The target is a rhodanese-related sulfurtransferase.

Target sequence: MKSVKEMVDEANAIVDHLPGAEALALHGREDVTFVDLRDIRELKREGRVPGAFHCPRGMLEFWLDPASPYANDVFQKGGTYVFFCAAGWRSALAARTAQEMGLEGVTHIEDGFAGWRDAGGAVETD

Starting nanobody, numbered sequentially along the chain: QVQLVETGGGLVQPGGSLRLSCTASGFSINSANLTWYRQAPGKQRELVAVIASVTGRTNYTDSVRGRFTISRDNTKNMVYLQMNSLKPEDTAVYYCNVNNTSSWGQGTQVTVSS

Predicted structure:
Amino acid sequence: MKSVKEMVDEANAIVDHLPGAEALALHGREDVTFVDLRDIRELKREGRVPGAFHCPRGMLEFWLDPASPYANDVFQKGGTYVFFCAAGWRSALAARTAQEMGLEGVTHIEDGFAGWRDAGGAVETD
Amino acid sequence: QVQLVETGGGLVQPGGSLRLSCTASGFSINSANLTWYRQAPGKQRELVAVIASVTGRTNYTDSVRGRFTISRDNTKNMVYLQMNSLKPEDTAVYYCNVNNTSSWGQGTQVTVSS
């Protein structure tokens, strides 16, 4: 049985990634879209990155595919997409999938929302 | 339609050098994650090198680290693999890939032999 740790390590070998501290420099740029892959309960409990687009991990492929009935125009903007989840594991797998589907400019926060918060990134609550 | 054409392979003696090129067409490589893979007879295709799309970070499989260098030329829409200090175990068909898609070119054969 292939472990999720092994899958994450393999994804991170071939996808772009950066620590939360470096992601701070990208926040607020017009050509950058932060994509929050966490479950809505995590956003409600832990807060949000201001301006991030919420795309739960389970919907990603369906919102990415322009031929899907669930396609979301956010993925047609172009520029840079900064994926993140809580700790960087779901976002590593998501970044690999998105690149395989043809999304350009994809990176992800390797230490997730936790790393973002630890680096002093902005957080907003409902 | 994405198309990838690998060139620059050949027969070389141990210790020699080759520079592989990959021409991409049908899209711009500017924002793409770029990789080289290789496949020896009877083996699975394996990662060789990556150059990341946003950060520009490079990574290499351990067996080639220090000997191979991946690079890109966005103006020519090309990816390169400079291979130095070649060894017989580097013998394989080499493939480039863009965004780690399932679309592959024909590859270019590298043979390292006395």
């Amino acid at each position: 049985m292939k472990s999720v740790k092994e899958m994450v390590d393999e994804a991170n070998a071939i996808v772009d990634h950066l620590p939360g501290a470096e992601a701070l420099a990208l926040h607020g740029r017009e050509d950058v879209t932060f994509v929050d892959l966490r479950d809505i309960r995590e956003l409600k409990r832990e807060g949000r990155v201001p301006g991030a687009f919420h795309c739960p991990r389970g919907m990603l492929e369906f919102w990415l595919d322009p031929a899907s009935p669930y396609a979301n125009d956010v993925f047609q903007k172009g520029g840079t997409y900064v994926f993140f989840c809580a700790a960087g594991w779901r976002s590593a797998l998501a970044a690999r999938t998105a690149q395989e589907m043809g999304l350009e400019g994809v990176t992800h926060i390797e230490d997730g929302f936790a790393g973002w918060r630890d680096a002093g990134g902005a957080v907003e609550t409902d | 339609q994405v198309q990838l054409v690998e060139t620059g392979g050949g027969l070389v003696q141990p210790g020699g050098s080759l520079r592989l090129s990959c021409t991409a067409s049908g899209f711009s490589i500017n924002s793409a994650n770029l990789t080289w893979y290789r496949q020896a007879p009877g083996k699975q295709r394996e990662l060789v090198a990556v150059i990341a799309s946003v950060t520009g970070r490079t990574n290499y499989t351990d067996s080639v680290r220090g000997r191979f260098t991946i690079s890109r030329d966005n103006t020519k829409n090309m990816v390169y693999l400079q291979m130095n200090s070649l060894k017989p175990e580097d013998t394989a068909v080499y493939y480039c890939n863009v965004n780690n898609t399932s679309s592959w070119g024909q590859g270019t054969q590298v043979t390292v032999s006395s």

All structures and changes in binding here are computed predictions, and none has been checked by measurement.

The first trial swaps the binder's Ala52 to Ser, in CDR2. In terms of predicted binding, this is a step backward from the parent sequence, meaning the best design so far. Either side chain rests against target Asp16, and binder Val54 now touches that residue too. The added hydroxyl finds no hydrogen bond to the target, so it may lose contact with water for no return. Ala52 stays.

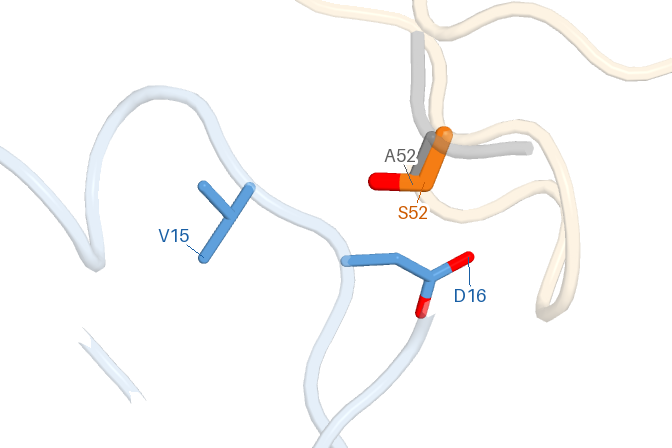
Ala52 to Ser near target Val15 and Asp16, with the old side chain gray, the new one orange and target residues blue. The close-ups each come from a single predicted structure, whose polar contacts are dashed; the text counts only contacts that most of the models share.

The Ala52 to Phe variant is predicted to show stronger binding than the parent sequence. Where alanine reaches only target Asp16, the ring lies along Ile14, Val15 and Asp16. Binder Val50 loses contact with target Ile14, and binder Asn33 loses its hydrogen bond to that residue's backbone, but the broader packing appears to outweigh both losses. Phe52 is carried forward.

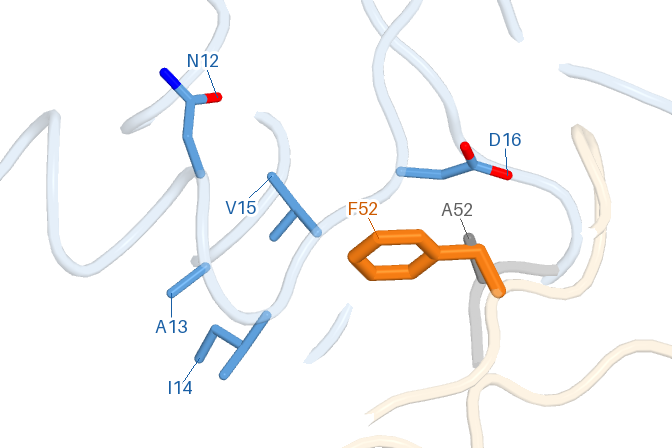
Ala52 to Phe beside the target stretch from Asn12 to Asp16.

With Phe52 to Tyr and Val54 to Ala together, the binder's modelled grip loosens sharply. The variant cannot be placed reliably on the target, so its contacts are unknown. In the parent sequence, Val54 nestles against target Thr80, Gly105 and Thr107. Alanine may leave that patch unfilled, or the tyrosine hydroxyl may fit poorly. The effects cannot be separated, and both swaps are dropped.

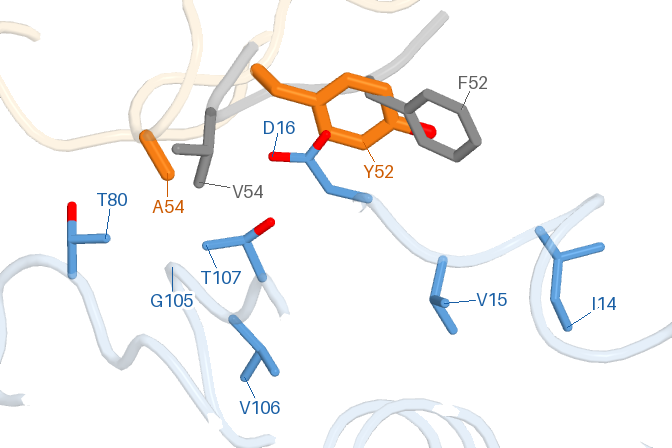
Phe52 to Tyr and Val54 to Ala, with target Ile14 to Asp16, Thr80 and Gly105 to Thr107.

The binder is next changed by Thr55 to His, in CDR2. What follows for predicted binding is severe impairment. Thr55 sits against target Asp16 and hydrogen-bonds to it through both backbone and side chain. No dependable complex emerges with histidine, whose bulky ring probably cannot reproduce the geometry of a small hydroxyl. Thr55 stays.

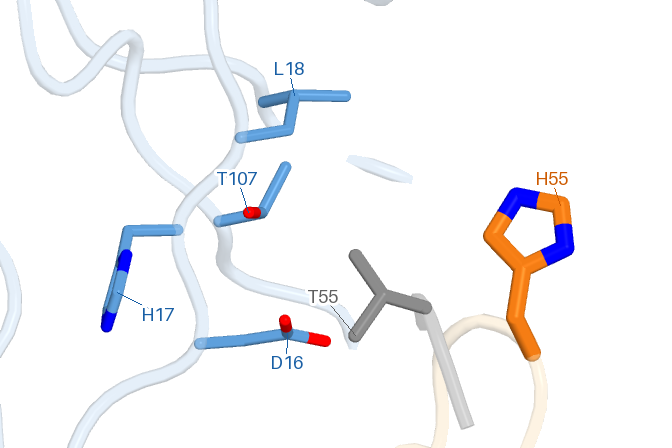
Thr55 to His, laid onto the earlier design's pose, near target Asp16, His17, Leu18 and Thr107.

For predicted binding, Asn33 to Leu in CDR1 is neither a gain nor a loss. A hydrogen bond to target Gln99 gives way to packing against it. Elsewhere, binder Asn59 gains a hydrogen bond to the backbone of target Ala13, binder Asn99 replaces Ser31 in packing against target Glu104, and binder Asn100 stops packing against target Ile14. These exchanges seem to cancel, and Asn33 stays.

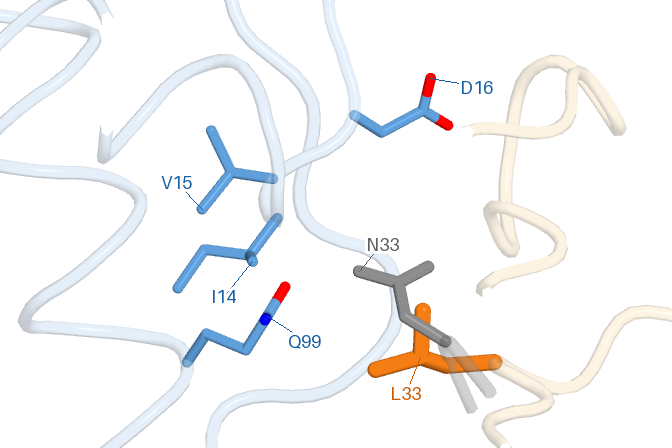
Asn33 to Leu with target Ile14, Val15, Asp16 and Gln99.

The Asn100 to Asp variant, altered in CDR3, is expected to bind on par with the parent sequence. Aspartate still leans on target Ile14 but, lacking the amide donor, no longer hydrogen-bonds to its backbone. That bond apparently contributes little overall. The swap is not kept.

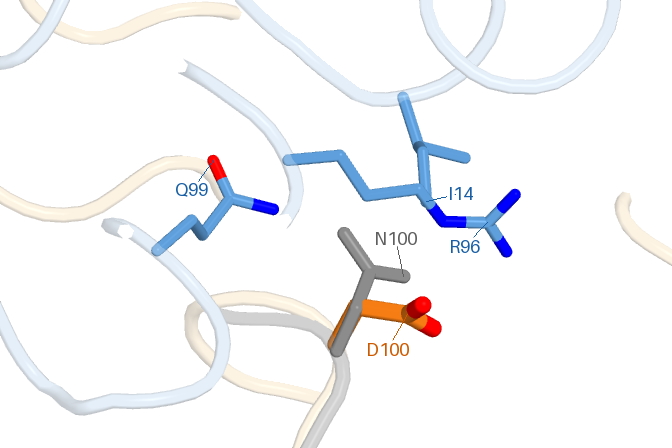
Asn100 to Asp with target Ile14, Arg96 and Gln99.

With Ala32 to Asn in CDR1, the predicted grip on the target tightens. Alanine has no lasting contact, whereas the longer, polar asparagine reaches target Glu104. An amide is a plausible neighbour for a carboxylate, and this added contact probably explains the gain. Asn32 joins the parent sequence.

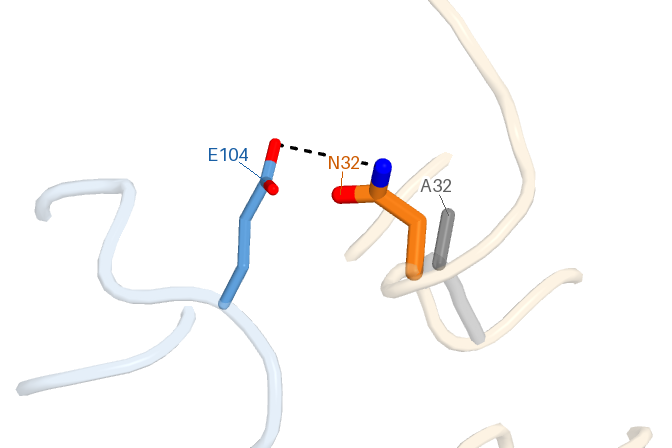
Ala32 to Asn beside target Glu104.

The binder now takes Phe52 to Leu and Thr55 to Val. The computed result is a large impairment, with no trustworthy bound arrangement. Leucine lacks the flat ring that covers target Ile14 to Asp16. Valine resembles threonine, which here touches target Asp16 and Leu18, but has no hydroxyl to offer Asp16. Either loss could be responsible, and neither swap is kept.

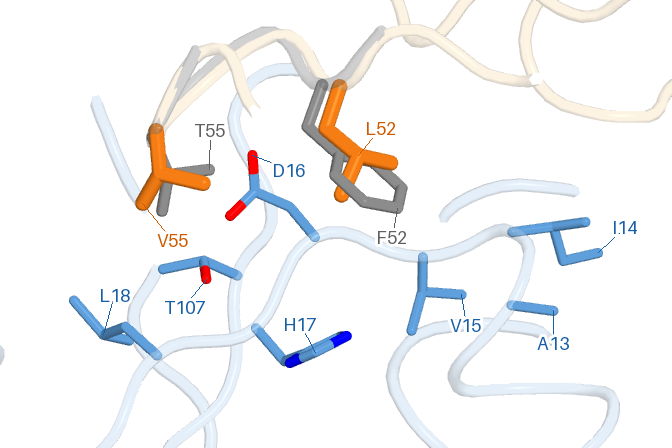
Phe52 to Leu and Thr55 to Val, with target Ala13 to Leu18 and Thr107.

In terms of predicted binding, Ser102 to Asp in CDR3 leaves the design level with the parent sequence. Neither residue holds a steady contact with the target, so the new charge presumably has nothing to act on. Ser102 stays.

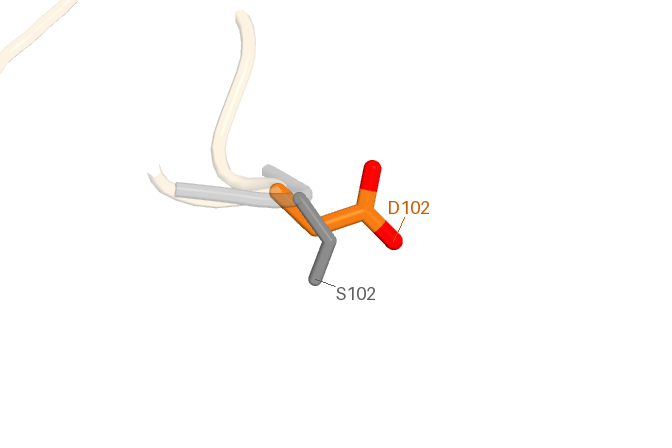
Ser102 to Asp, with no target residue close enough to draw.

The variant with Asn32 to Asp and Thr55 to Gln is expected to bind far more weakly than the parent sequence. Its position on the target is uncertain, so only the old contacts offer clues. Aspartate would put a negative charge beside target Glu104, and glutamine may be too long to mimic threonine at target Asp16. Both swaps are discarded.

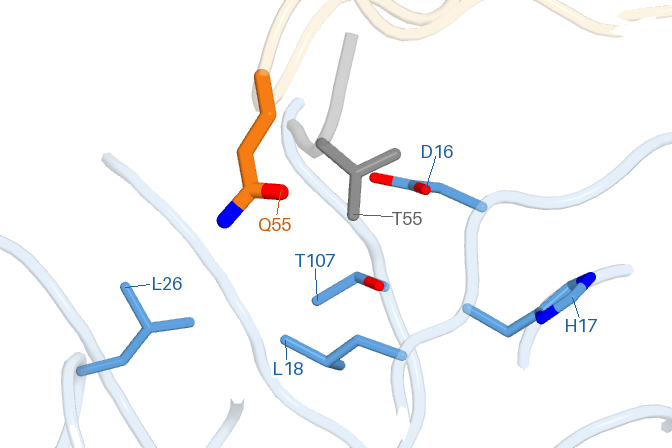
Thr55 to Gln with target Asp16, His17, Leu18, Leu26 and Thr107.

With Leu34 to Met in CDR1, the modelled grip neither tightens nor loosens. Neither side chain engages the target. Binder Asn59 picks up a hydrogen bond to the backbone of target Ala13, without evident benefit. The parent sequence is unchanged.

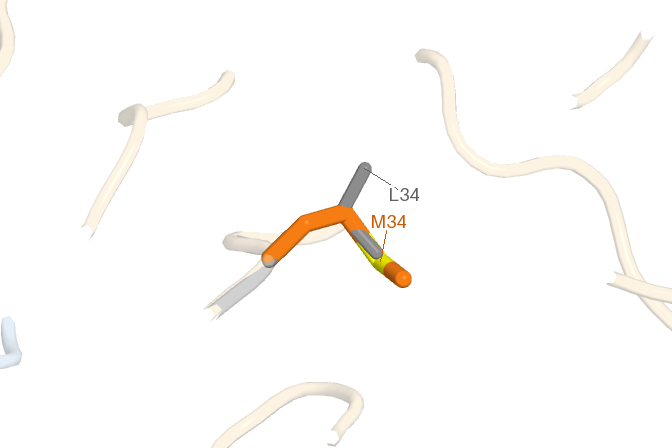
Leu34 to Met, with no target residue near enough to show.

The next trial combines Ser31 to Arg with Leu34 to Met, both in CDR1. What follows for predicted binding is enhancement. Arginine preserves serine's packing against target Glu104 and its backbone hydrogen bond with target Gly105. Its long, positive side chain adds a salt bridge to Glu104 and reaches target Gly79, touching it and hydrogen-bonding to its backbone. Met34 still makes no contact, and the bond from binder Asn59 to target Ala13 reappears. Since Met34 alone is neutral, Arg31 is the likely source of the gain. Both are carried forward.

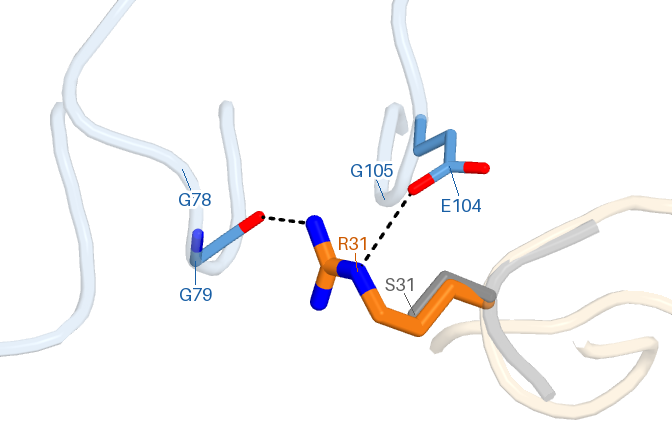
Ser31 to Arg with target Gly78, Gly79, Glu104 and Gly105.

For predicted binding, Thr55 to Lys with Asn100 to Asp is a long step backward. Lysine abandons threonine's contacts with target Asp16 and Leu18 for a salt bridge to target Glu22. Binder Asp100 stays against target Ile14 and pairs with target Arg96. Target Asp16 gains a salt bridge from binder Arg57 and packing from binder Val54, while binder Asn59 loses its hydrogen bond. Asp100 makes no difference on an earlier parent sequence, so suspicion falls on Lys55: new salt bridges seem a poor substitute for threonine's close fit. Neither swap is kept.

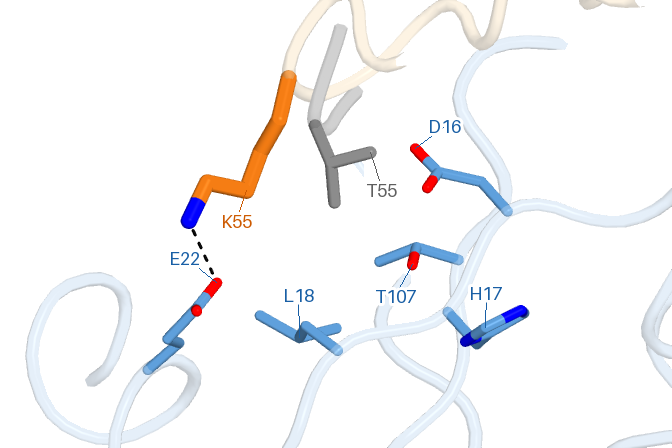
Thr55 to Lys with target Asp16, His17, Leu18, Glu22 and Thr107.

The variant with Asn30 to Ser and Asn100 to Asp is predicted to bind about as well as the parent sequence. Position 30, in CDR1, has no stable contact in either form. Asp100 keeps its packing against target Ile14 and again pairs with target Arg96, so the contacts alone do not explain the lack of gain. The parent sequence stands.

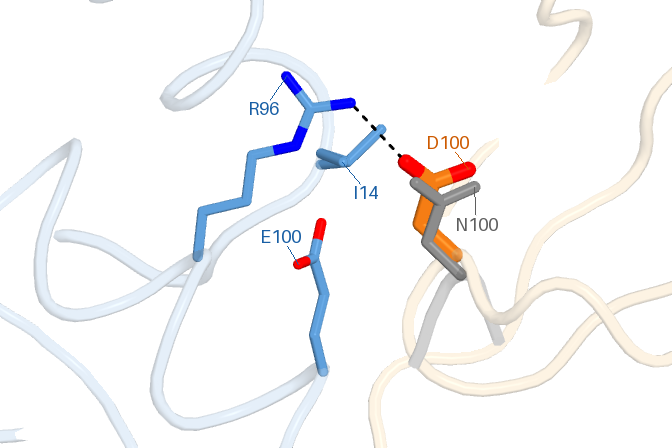
Asn100 to Asp with target Ile14, Arg96 and Glu100.

With Phe52 to Leu and Arg57 to Pro, both in CDR2, the computed grip loosens greatly. Leucine touches only target Asp16, giving up Ile14 and Val15. Proline removes arginine's salt bridge to target Glu22 and may distort the loop. Binder Val54 trades contact with target Thr80 for Asp16, and binder Asn59 releases target Ala13. Both swaps could contribute, and both are dropped.

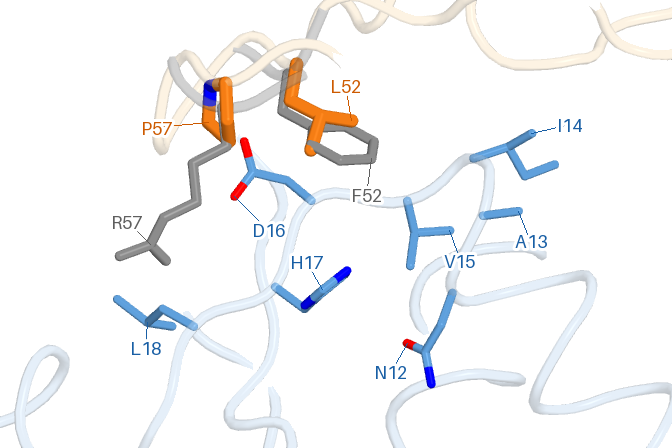
Phe52 to Leu and Arg57 to Pro along target Asn12 to Leu18.

The binder is changed by Asn32 to Gly and Arg57 to Met, and predicted binding is impaired. Asn32 by now both touches and hydrogen-bonds to target Glu104, while Arg57 pairs with target Glu22. Neither replacement keeps hold of the target. Losing these partners for the glutamates probably accounts for the decline, though the share of each is unknown. The swaps are not kept.

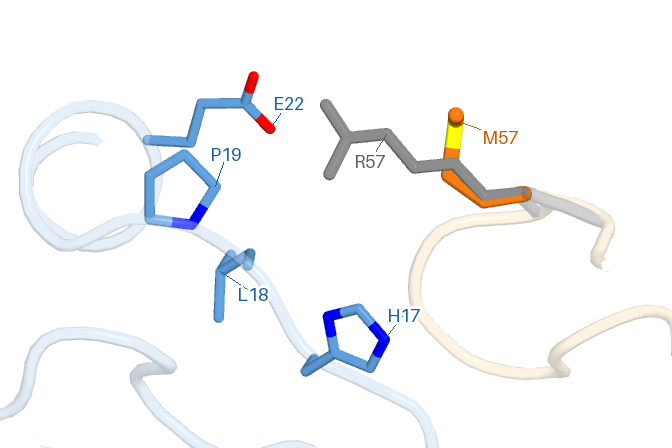
Arg57 to Met with target His17, Leu18, Pro19 and Glu22.

The best design overall carries Ser31 to Arg, Ala32 to Asn, Leu34 to Met and Ala52 to Phe. It is predicted to bind far better than the starting nanobody, and its interface is modelled with confidence.

Final sequence: QVQLVETGGGLVQPGGSLRLSCTASGFSINRNNMTWYRQAPGKQRELVAVIFSVTGRTNYTDSVRGRFTISRDNTKNMVYLQMNSLKPEDTAVYYCNVNNTSSWGQGTQVTVSS

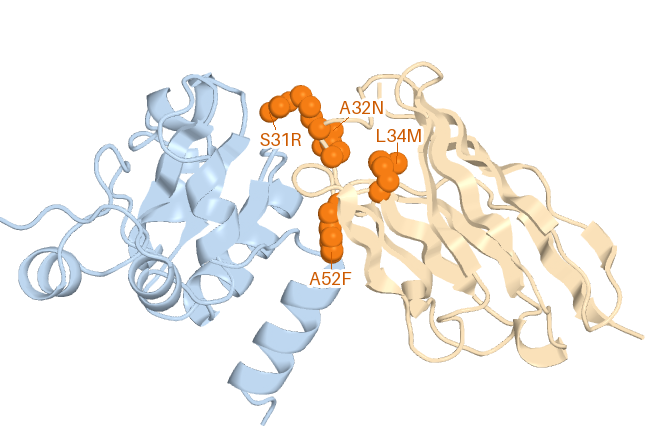
The final complex, with the target pale blue, the binder pale orange and side chains that differ from the start as orange spheres.

Against this target, the predictions favor a binder whose CDR2 fits closely along target Ile14 to Leu18. Binder position 52 does best with phenylalanine, a broad nonpolar ring, and position 55 with threonine, whose small hydroxyl-bearing side chain bonds to target Asp16. Binder Val54, against target Thr80, Gly105 and Thr107, and binder Arg57, opposite target Glu22, also look worth keeping, although they are only tested in paired swaps. In CDR1, the predictions favor positive or neutral polar side chains that reach target Glu104, namely Arg31 and Asn32.

They disfavor serine at binder position 52, and every variant that gives up Phe52, Thr55 or Asn32 fares worse. The swaps tried at binder positions 30, 33, 34, 100 and 102 appear to matter little. An extra salt bridge does not by itself ensure better predicted binding, least of all when it costs the hydrogen bonds to target Asp16.